Biochemist: The target is the FAD assembly factor SdhE: MTTQDDARLKKLKLRAWRRGFREADLILGPFADKHVPTFDPAELDWFEALLNQPDQDLYDWILERQATPSEFDGPLMSKLKAFRDEAHKGISPKGQAESGAGDQDG

The starting design is an 89-residue minibinder: SRALRRLMRELRADFREQKEAARRDLRALLKTLSKAEAQEEAKVNMMTAVADIVIDKVLDRFPDDDGLLERILAMFDRRVDRVWATEMQ

Computed backbone of the complex, before any changes:
């Protein structure tokens, strides 16, 4: 039983890493690795349904190019968007980033 | 090996279905996108759909054989590339 749950978790993590858009992989993959191990059943159902959506729609929702449909909107989508913002901070916009990043390390 | 042969037959049948679905997707996308854009999006959609099916079915039968999963994924990735290089004009 827990082994079957482990199989579902493994499938979802692998599916998150195997999207057709590279940028979606770099958001969904790391998000799934971090959060999927602690999802309850409703959160797993939500994530699986999300991954079943067309990649273009999914990417557009995460990047806020389109509004997220009400059925997917909620705390987990907000967390996914915040995770994207965290990843974006690590890359930093060019105008700001040159002062804080690898220049200090030289 | 008998379970693997049956799995591969299933995956090949699934691949044929996804190829037909990709043709329909491409035709629909061409109504609103350039040829290059429609081909790229439909190829991406097909690659994701095929990968999802492979992951699901291979892990159902061989949950601990990561090497097998990677080999099968790589094989179908190449088949998608070939389809889009040859059949999806």
């Amino acid at each position: 039983m827990t082994t079957q749950d482990d199989a579902r978790l493994k499938k979802l993590k692998l599916r998150a890493w195997r999207r057709g858009f590279r940028e979606a992989d770099l958001i969904l993959g790391p998000f799934a690795d971090k959060h999927v191990p602690t999802f309850d059943p409703a959160e797993l159902d939500w994530f699986e349904a999300l991954l079943n959506q067309p990649d273009q729609d999914l990417y557009d929702w995460i990047l806020e190019r389109q509004a997220t449909p009400s059925e997917f909107d909620g705390p987990l989508m907000s967390k996914l968007k915040a995770f994207r913002d965290e990843a974006h901070k690590g890359i930093s916009p060019k105008g700001q980033a040159e002062s804080g990043a690898g220049d200090q390390d030289g | 090996s008998r379970a693997l042969r049956r799995l591969m037959r299933e995956l090949r049948a699934d691949f044929r279905e996804q190829k037909e679905a990709a043709r329909r997707d491409l035709r629909a996308l061409l109504k609103t996108l350039s040829k290059a854009e429609a081909q790229e999006e439909a190829k991406v959609n097909m690659m994701t759909a095929v990968a999802d099916i492979v992951i699901d079915k291979v892990l159902d039968r061989f949950p601990d054989d990561d090497g097998l999963l990677e080999r099968i994924l790589a094989m179908f990735d190449r088949r998608v590339d070939r389809v889009w290089a040859t059949e999806m004009q």

Where do they meet?

Structural biologist: The target offers a basic stretch, Lys10, Lys11, Arg15, Arg18 and Arg19, around its Leu14, along with Gly20, Phe21 and Asp55. The binder covers this site with its second and third helices and the loop between them. All structures and binding effects here are computed by a model rather than measured.

Biochemist: The starting design is our first baseline. In the binder, Asp60 forms a salt bridge with target Lys11, and Glu70 with target Arg18. Is predicted binding gained or reduced with Asp60Tyr and Glu70Asp?

Structural biologist: Greatly reduced, and the model cannot place the binder reliably. Removing one carboxylate and shortening the reach of another may weaken both bridges, though this trial cannot separate the two.

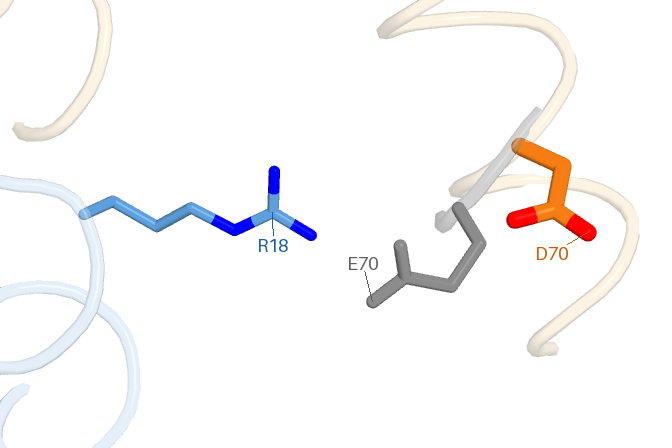
Glu70Asp overlaid on the baseline pose near target Arg18, with the old side chain gray, the new one orange and the target blue. In every panel, a dashed line is a polar contact in that particular model; the text goes by what most predictions agree on, which may be fewer bonds.

Biochemist: On helix 2, Asp56 pairs with target Lys11, and Leu59 rests against target Lys10 and Lys11. Is it correct that Asp56Glu with Leu59Phe is predicted to outperform the baseline?

Structural biologist: No, it underperforms. Phe59 keeps both lysine contacts and adds target Ala7, but Glu56 only grazes target Lys11, and binder Pro63 loses its backbone hydrogen bond to target Lys10. The larger side chains may displace the neighbouring loop.

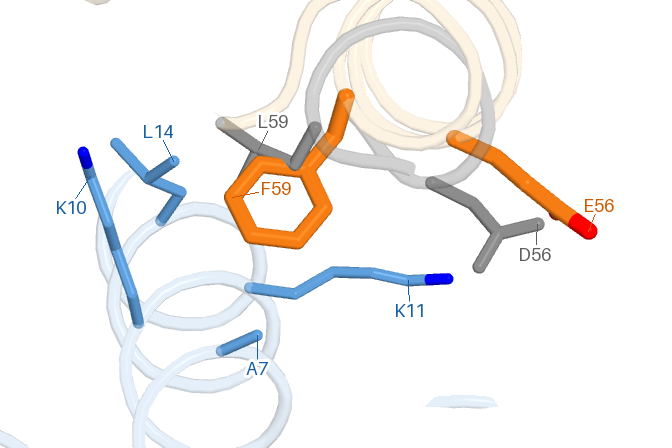
Leu59Phe and Asp56Glu with target Ala7, Lys10, Lys11 and Leu14.

Biochemist: Characterise the modelled effect of Leu59Tyr, against those same lysines, together with Asn45Val, where the asparagine just brushes target Asp55.

Structural biologist: Strongly unfavourable, with no dependable binding arrangement. An aromatic ring may again be too bulky at position 59, but Asn45Val could also contribute.

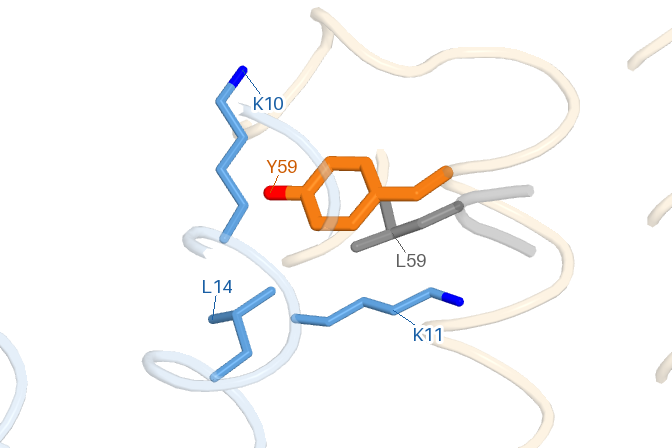
Leu59Tyr with target Lys10, Lys11 and Leu14.

Biochemist: Asp56 bridges to target Lys11, and Asp66, on helix 3, to target Lys10. Good or bad for predicted binding: Asp56Asn with Asp66Phe?

Structural biologist: Very bad, and the binder's position becomes uncertain. Both substitutions remove a negative charge facing a lysine, which probably reduces the attraction to this basic surface.

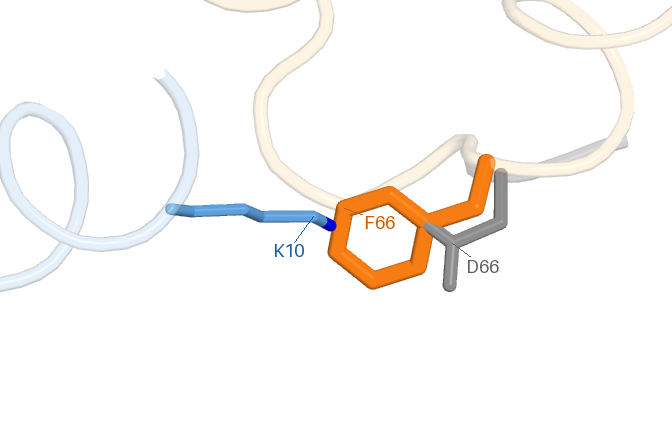
Asp66Phe overlaid on the baseline pose beside target Lys10.

Biochemist: Is binding expected to be gained or reduced with Asp56Tyr and Asp77Tyr? The first aspartate pairs with target Lys11, while the second, on helix 3, only skims target Arg18.

Structural biologist: Sharply reduced, with no convincing complex. Trading two small acids for large neutral rings plausibly harms both charge matching and fit.

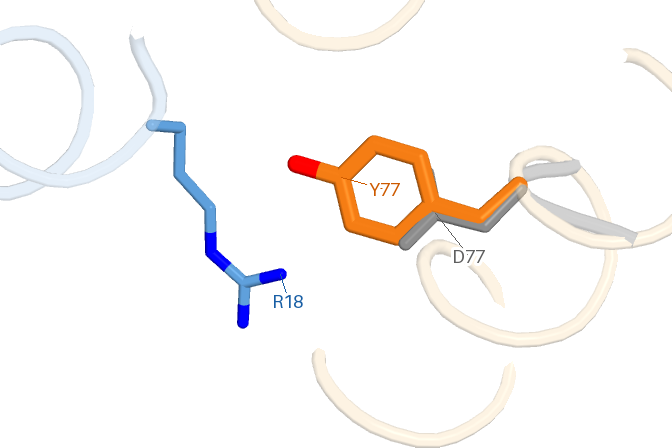
Asp77Tyr overlaid on the baseline pose beside target Arg18.

Biochemist: Ile55, on helix 2, nestles among target Lys11, Leu14, Arg15 and Arg18, and Asp60 pairs with that lysine. Does Ile55Leu with Asp60Ala outperform the baseline in the predictions?

Structural biologist: No, it falls far short and has no reliable placement. Leucine remains hydrophobic but branches differently, and alanine cannot form a salt bridge, so shape, charge or both may be responsible.

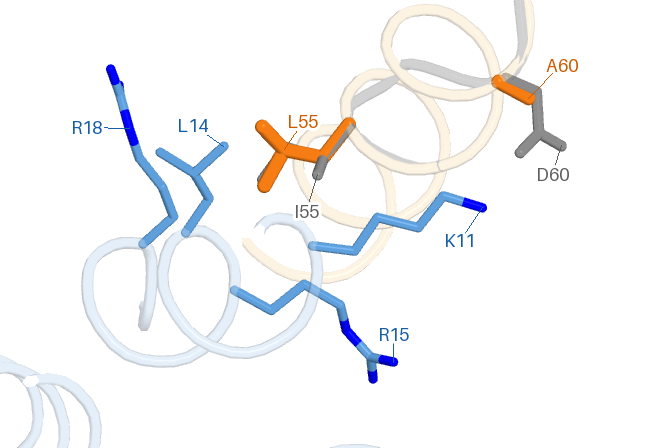
Ile55Leu and Asp60Ala overlaid on the baseline pose with target Lys11, Leu14, Arg15 and Arg18.

Biochemist: Characterise the computed effect of Ile55Asp, in that same cluster, with Pro63Tyr, where the loop backbone hydrogen-bonds to target Lys10.

Structural biologist: Binding suffers heavily, and the geometry is unresolved. Despite the nearby positive charges, position 55 probably needs a nonpolar group against target Leu14 and the hydrocarbon stems of the basic residues. Losing proline may also loosen the loop.

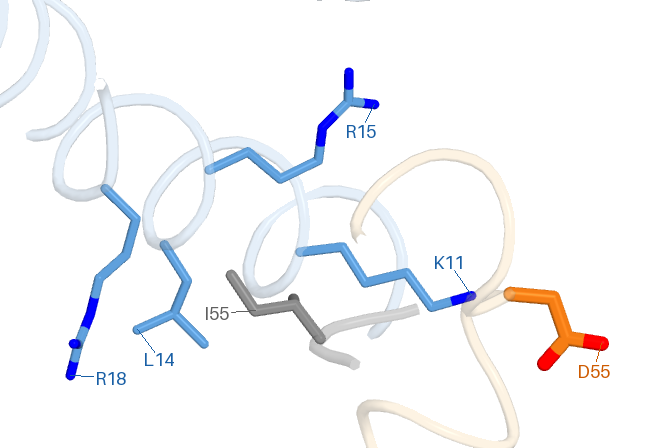
Ile55Asp overlaid on the baseline pose with target Lys11, Leu14, Arg15 and Arg18.

Biochemist: Good or bad for modelled binding: Ile55Val, trimming the side chain in that cluster, with Glu70Phe, replacing the acid paired with target Arg18?

Structural biologist: Bad. Val55 retains target Lys11 and Leu14 but no longer reaches Arg15 or Arg18 there. Phe70 leans on target Leu14, which apparently does not make up for the lost packing and salt bridge.

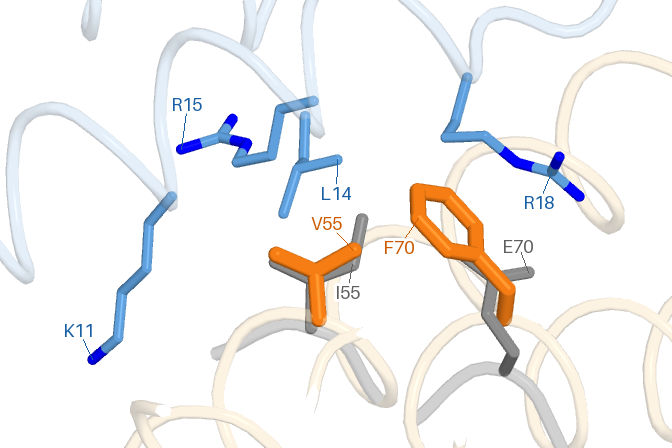
Ile55Val and Glu70Phe with target Lys11, Leu14, Arg15 and Arg18.

Biochemist: Leu59 lies against target Lys10 and Lys11, and Leu73, on helix 3, lightly touches target Arg18. Is predicted binding gained or reduced with Leu59Glu and Leu73Phe?

Structural biologist: Much reduced, with no trustworthy pose. An acid beside lysines looks attractive, but position 59 may serve to cover their nonpolar stems. The ring at position 73 could also interfere.

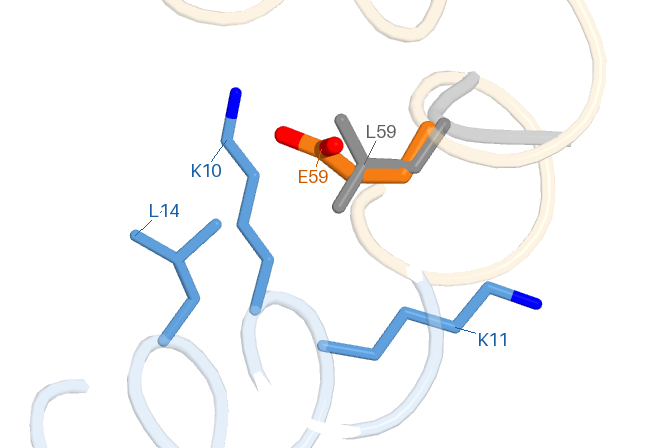
Leu59Glu overlaid on the baseline pose with target Lys10, Lys11 and Leu14.

Biochemist: Glu40 and Met47, on helix 2, make no lasting contact with the target. Is Glu40Arg with Met47Lys predicted to outperform the baseline?

Structural biologist: Yes, it does, and both substitutions enter the new baseline. Arg40 brushes target Gln56 and Lys47 brushes target Gly20, contacts too slight to explain the gain.

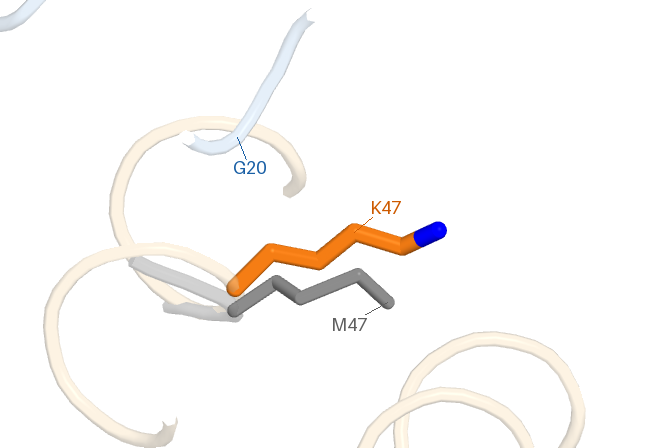
Met47Lys with target Gly20.

Biochemist: In this baseline, Glu70 only grazes target Arg18, while Leu73 lies against it. Characterise the predicted effect of Glu70His with Leu73Asp.

Structural biologist: Very unfavourable. Yet Asp73 keeps the packing and bridges to target Arg18, which also gains a bridge from binder Asp77 and contact with binder Ala51. His70 has no stable partner. The contacts do not explain so large a loss, though stripping water from a new carboxylate may be costly.

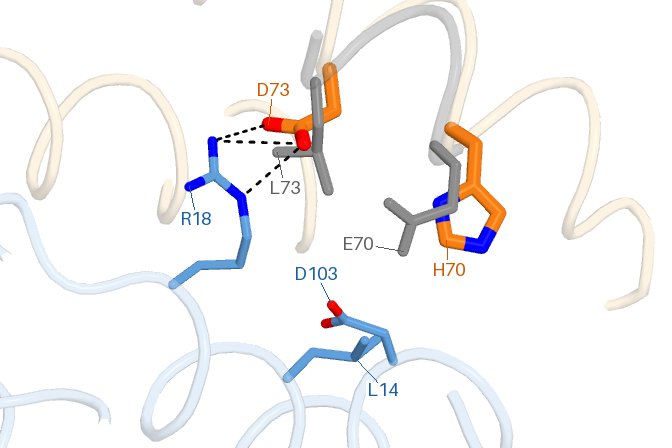
Leu73Asp and Glu70His with target Leu14, Arg18 and Asp103.

Biochemist: Asp52, on helix 2, lies along target Arg15 and forms a salt bridge with it, and Ile55 occupies the cluster around target Leu14. Good or bad for expected binding: Asp52Asn with Ile55Arg?

Structural biologist: Very bad, and the model settles on no clear complex. The pair removes an acid and puts a long cation among the target's cations, so repulsion and crowding are likely.

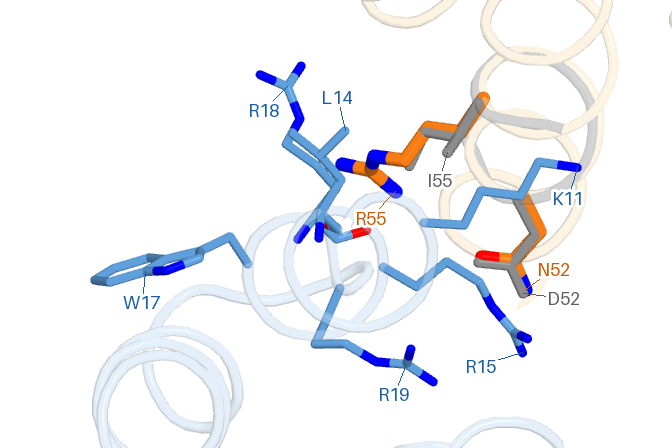
Ile55Arg and Asp52Asn overlaid on the baseline pose with target Lys11, Leu14, Arg15, Trp17, Arg18 and Arg19.

Biochemist: Glu41, on helix 2, rests on target Gln56, and Leu59 on target Lys10 and Lys11. Is computed binding gained or reduced with Glu41Arg and Leu59Val?

Structural biologist: Gained, so both are carried into the baseline. Arg41 still meets target Gln56, while Val59 keeps only target Lys11. A compact nonpolar residue may fit better beside the loop, but no new contact accounts for the gain, and either substitution could be behind it.

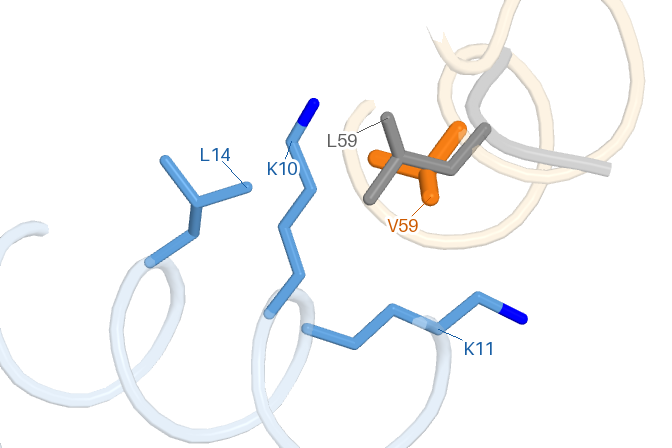
Leu59Val with target Lys10, Lys11 and Leu14.

Biochemist: Asp52 still pairs with target Arg15, and Ile55 still fills its cluster. Is it correct that Asp52Gly with Ile55Leu beats this baseline in the model?

Structural biologist: No, it does far worse. Gly52 has no persistent contact, Leu55 misses target Arg18, and binder Leu69 comes away from target Leu14. Lost charge pairing and poorer packing probably combine, and glycine may destabilise the helix.

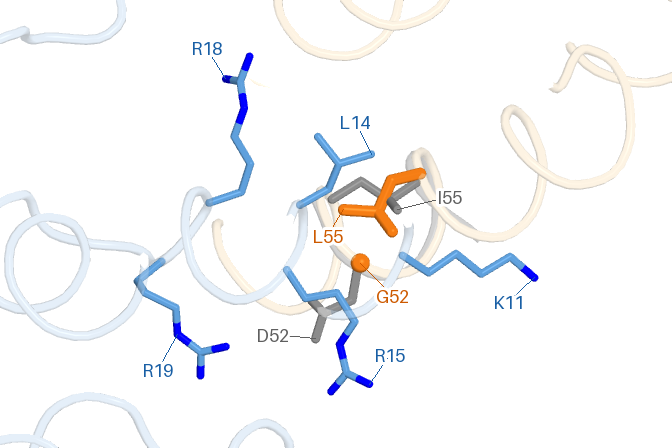
Ile55Leu and Asp52Gly with target Lys11, Leu14, Arg15, Arg18 and Arg19.

Biochemist: Characterise the expected effect of Asp52Leu, at the bridge to target Arg15, with Leu69Val, where helix 3 meets target Leu14.

Structural biologist: Strongly unfavourable. Both new side chains still touch the same partners, but the salt bridge is gone. That suggests packing alone is insufficient at position 52, although the shorter Val69 may share the cost.

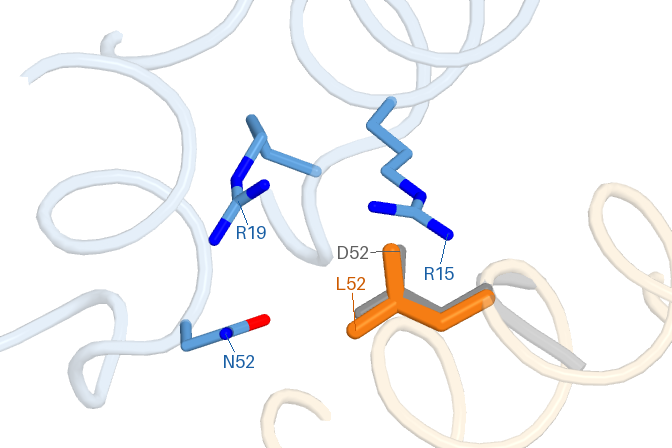
Asp52Leu with target Arg15, Arg19 and Asn52.

Biochemist: In the baseline, Arg40 now hydrogen-bonds to target Gln56, and Leu69 sits on target Leu14. Good or bad for predicted binding: Arg40Ala with Leu69Ile?

Structural biologist: Bad. Ala40 loses hold of the target, and Ile69 only skims target Lys10 and Leu14. Either the missing hydrogen bond or the looser packing could be the cause.

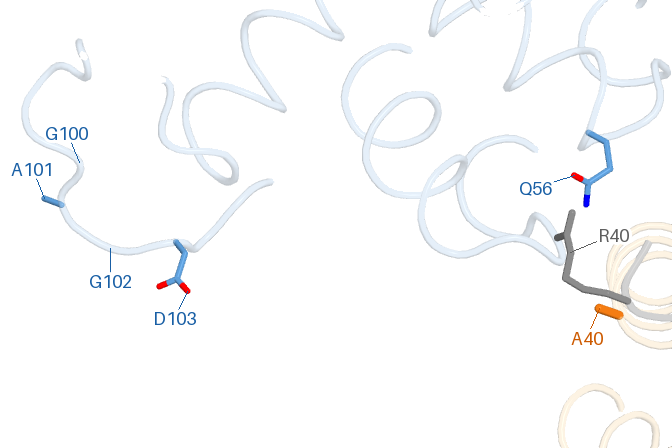
Arg40Ala with target Gln56 and Gly100 to Asp103.

Biochemist: Is modelled binding gained or reduced with Arg40Val, at that same hydrogen bond, and Glu70Asp, where the baseline has a salt bridge to target Arg18?

Structural biologist: Neither; it is about the same, and the baseline stays. Val40 makes no steady contact, while Asp70 keeps the bridge. Both changes seem tolerated, which points to Leu69Ile in the previous trial and, less directly, Asp60Tyr in the first as the likelier sources of harm.

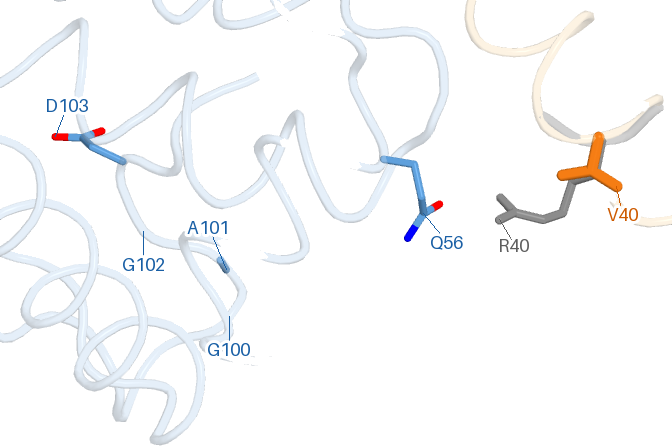
Arg40Val with target Gln56 and Gly100 to Asp103.

Biochemist: Glu70 pairs with target Arg18, whereas Asp81, further along helix 3, has no regular target partner. Is Glu70Gln with Asp81Asn predicted to outperform the baseline?

Structural biologist: No, it is roughly on par and is not kept. Gln70 hydrogen-bonds to target Arg18, and Asn81 remains unengaged. A neutral polar contact may be enough at position 70.

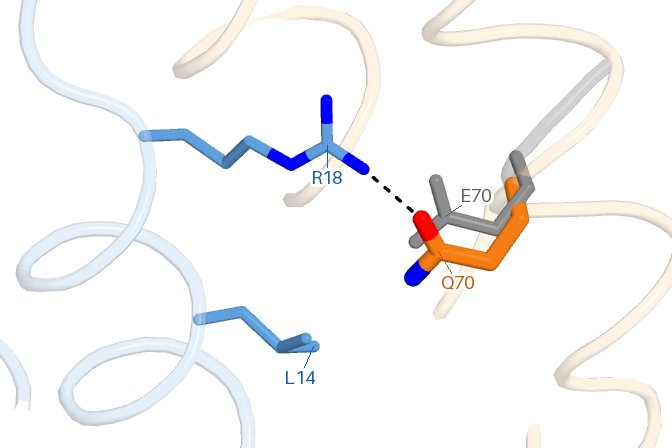
Glu70Gln with target Leu14 and Arg18.

Biochemist: Which design is best overall?

Structural biologist: The one carrying Glu40Arg, Glu41Arg, Met47Lys and Leu59Val. It has a confidently modelled interface and is predicted to bind far better than the start: SRALRRLMRELRADFREQKEAARRDLRALLKTLSKAEAQRRAKVNMKTAVADIVIDKVVDRFPDDDGLLERILAMFDRRVDRVWATEMQ

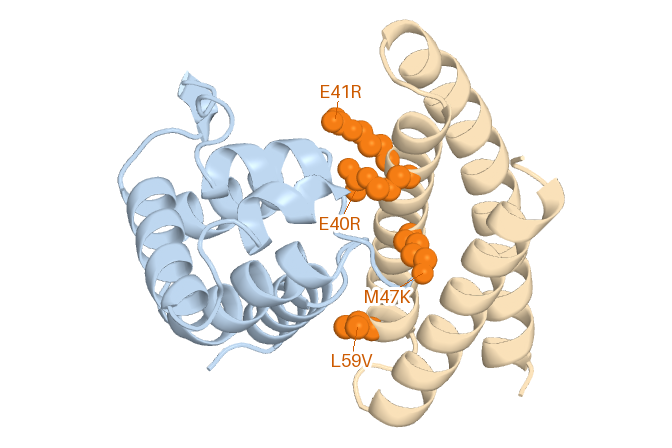
The final complex, with the target pale blue, the binder pale orange and the side chains that differ from the start as orange spheres.

Biochemist: So what does this target want from a binder?

Structural biologist: The predictions favour a closely fitted nonpolar centre surrounded by acids. In the centre, binder Ile55 and Leu69 cover target Leu14, with Val59 against target Lys11 and Leu73 against target Arg18. Around them, Asp52 pairs with target Arg15, Asp56 and Asp60 with target Lys11, and Asp66 with target Lys10, which also bonds to the backbone of binder Pro63.

Binder Val44 covers target Gly20 and Phe21, and Thr48 hydrogen-bonds to target Gly20 and Asp55, though neither position is varied. Arg40 and Arg41 meet target Gln56. Position 40 appears to tolerate valine, and position 70 an acid or amide that still reaches target Arg18.

Because the substitutions come in pairs, individual preferences are inferences. Still, the predictions argue against removing those four aspartates, reshaping Ile55 or Leu69, putting charge at positions 55, 59 or 73, or placing an aromatic ring at 59.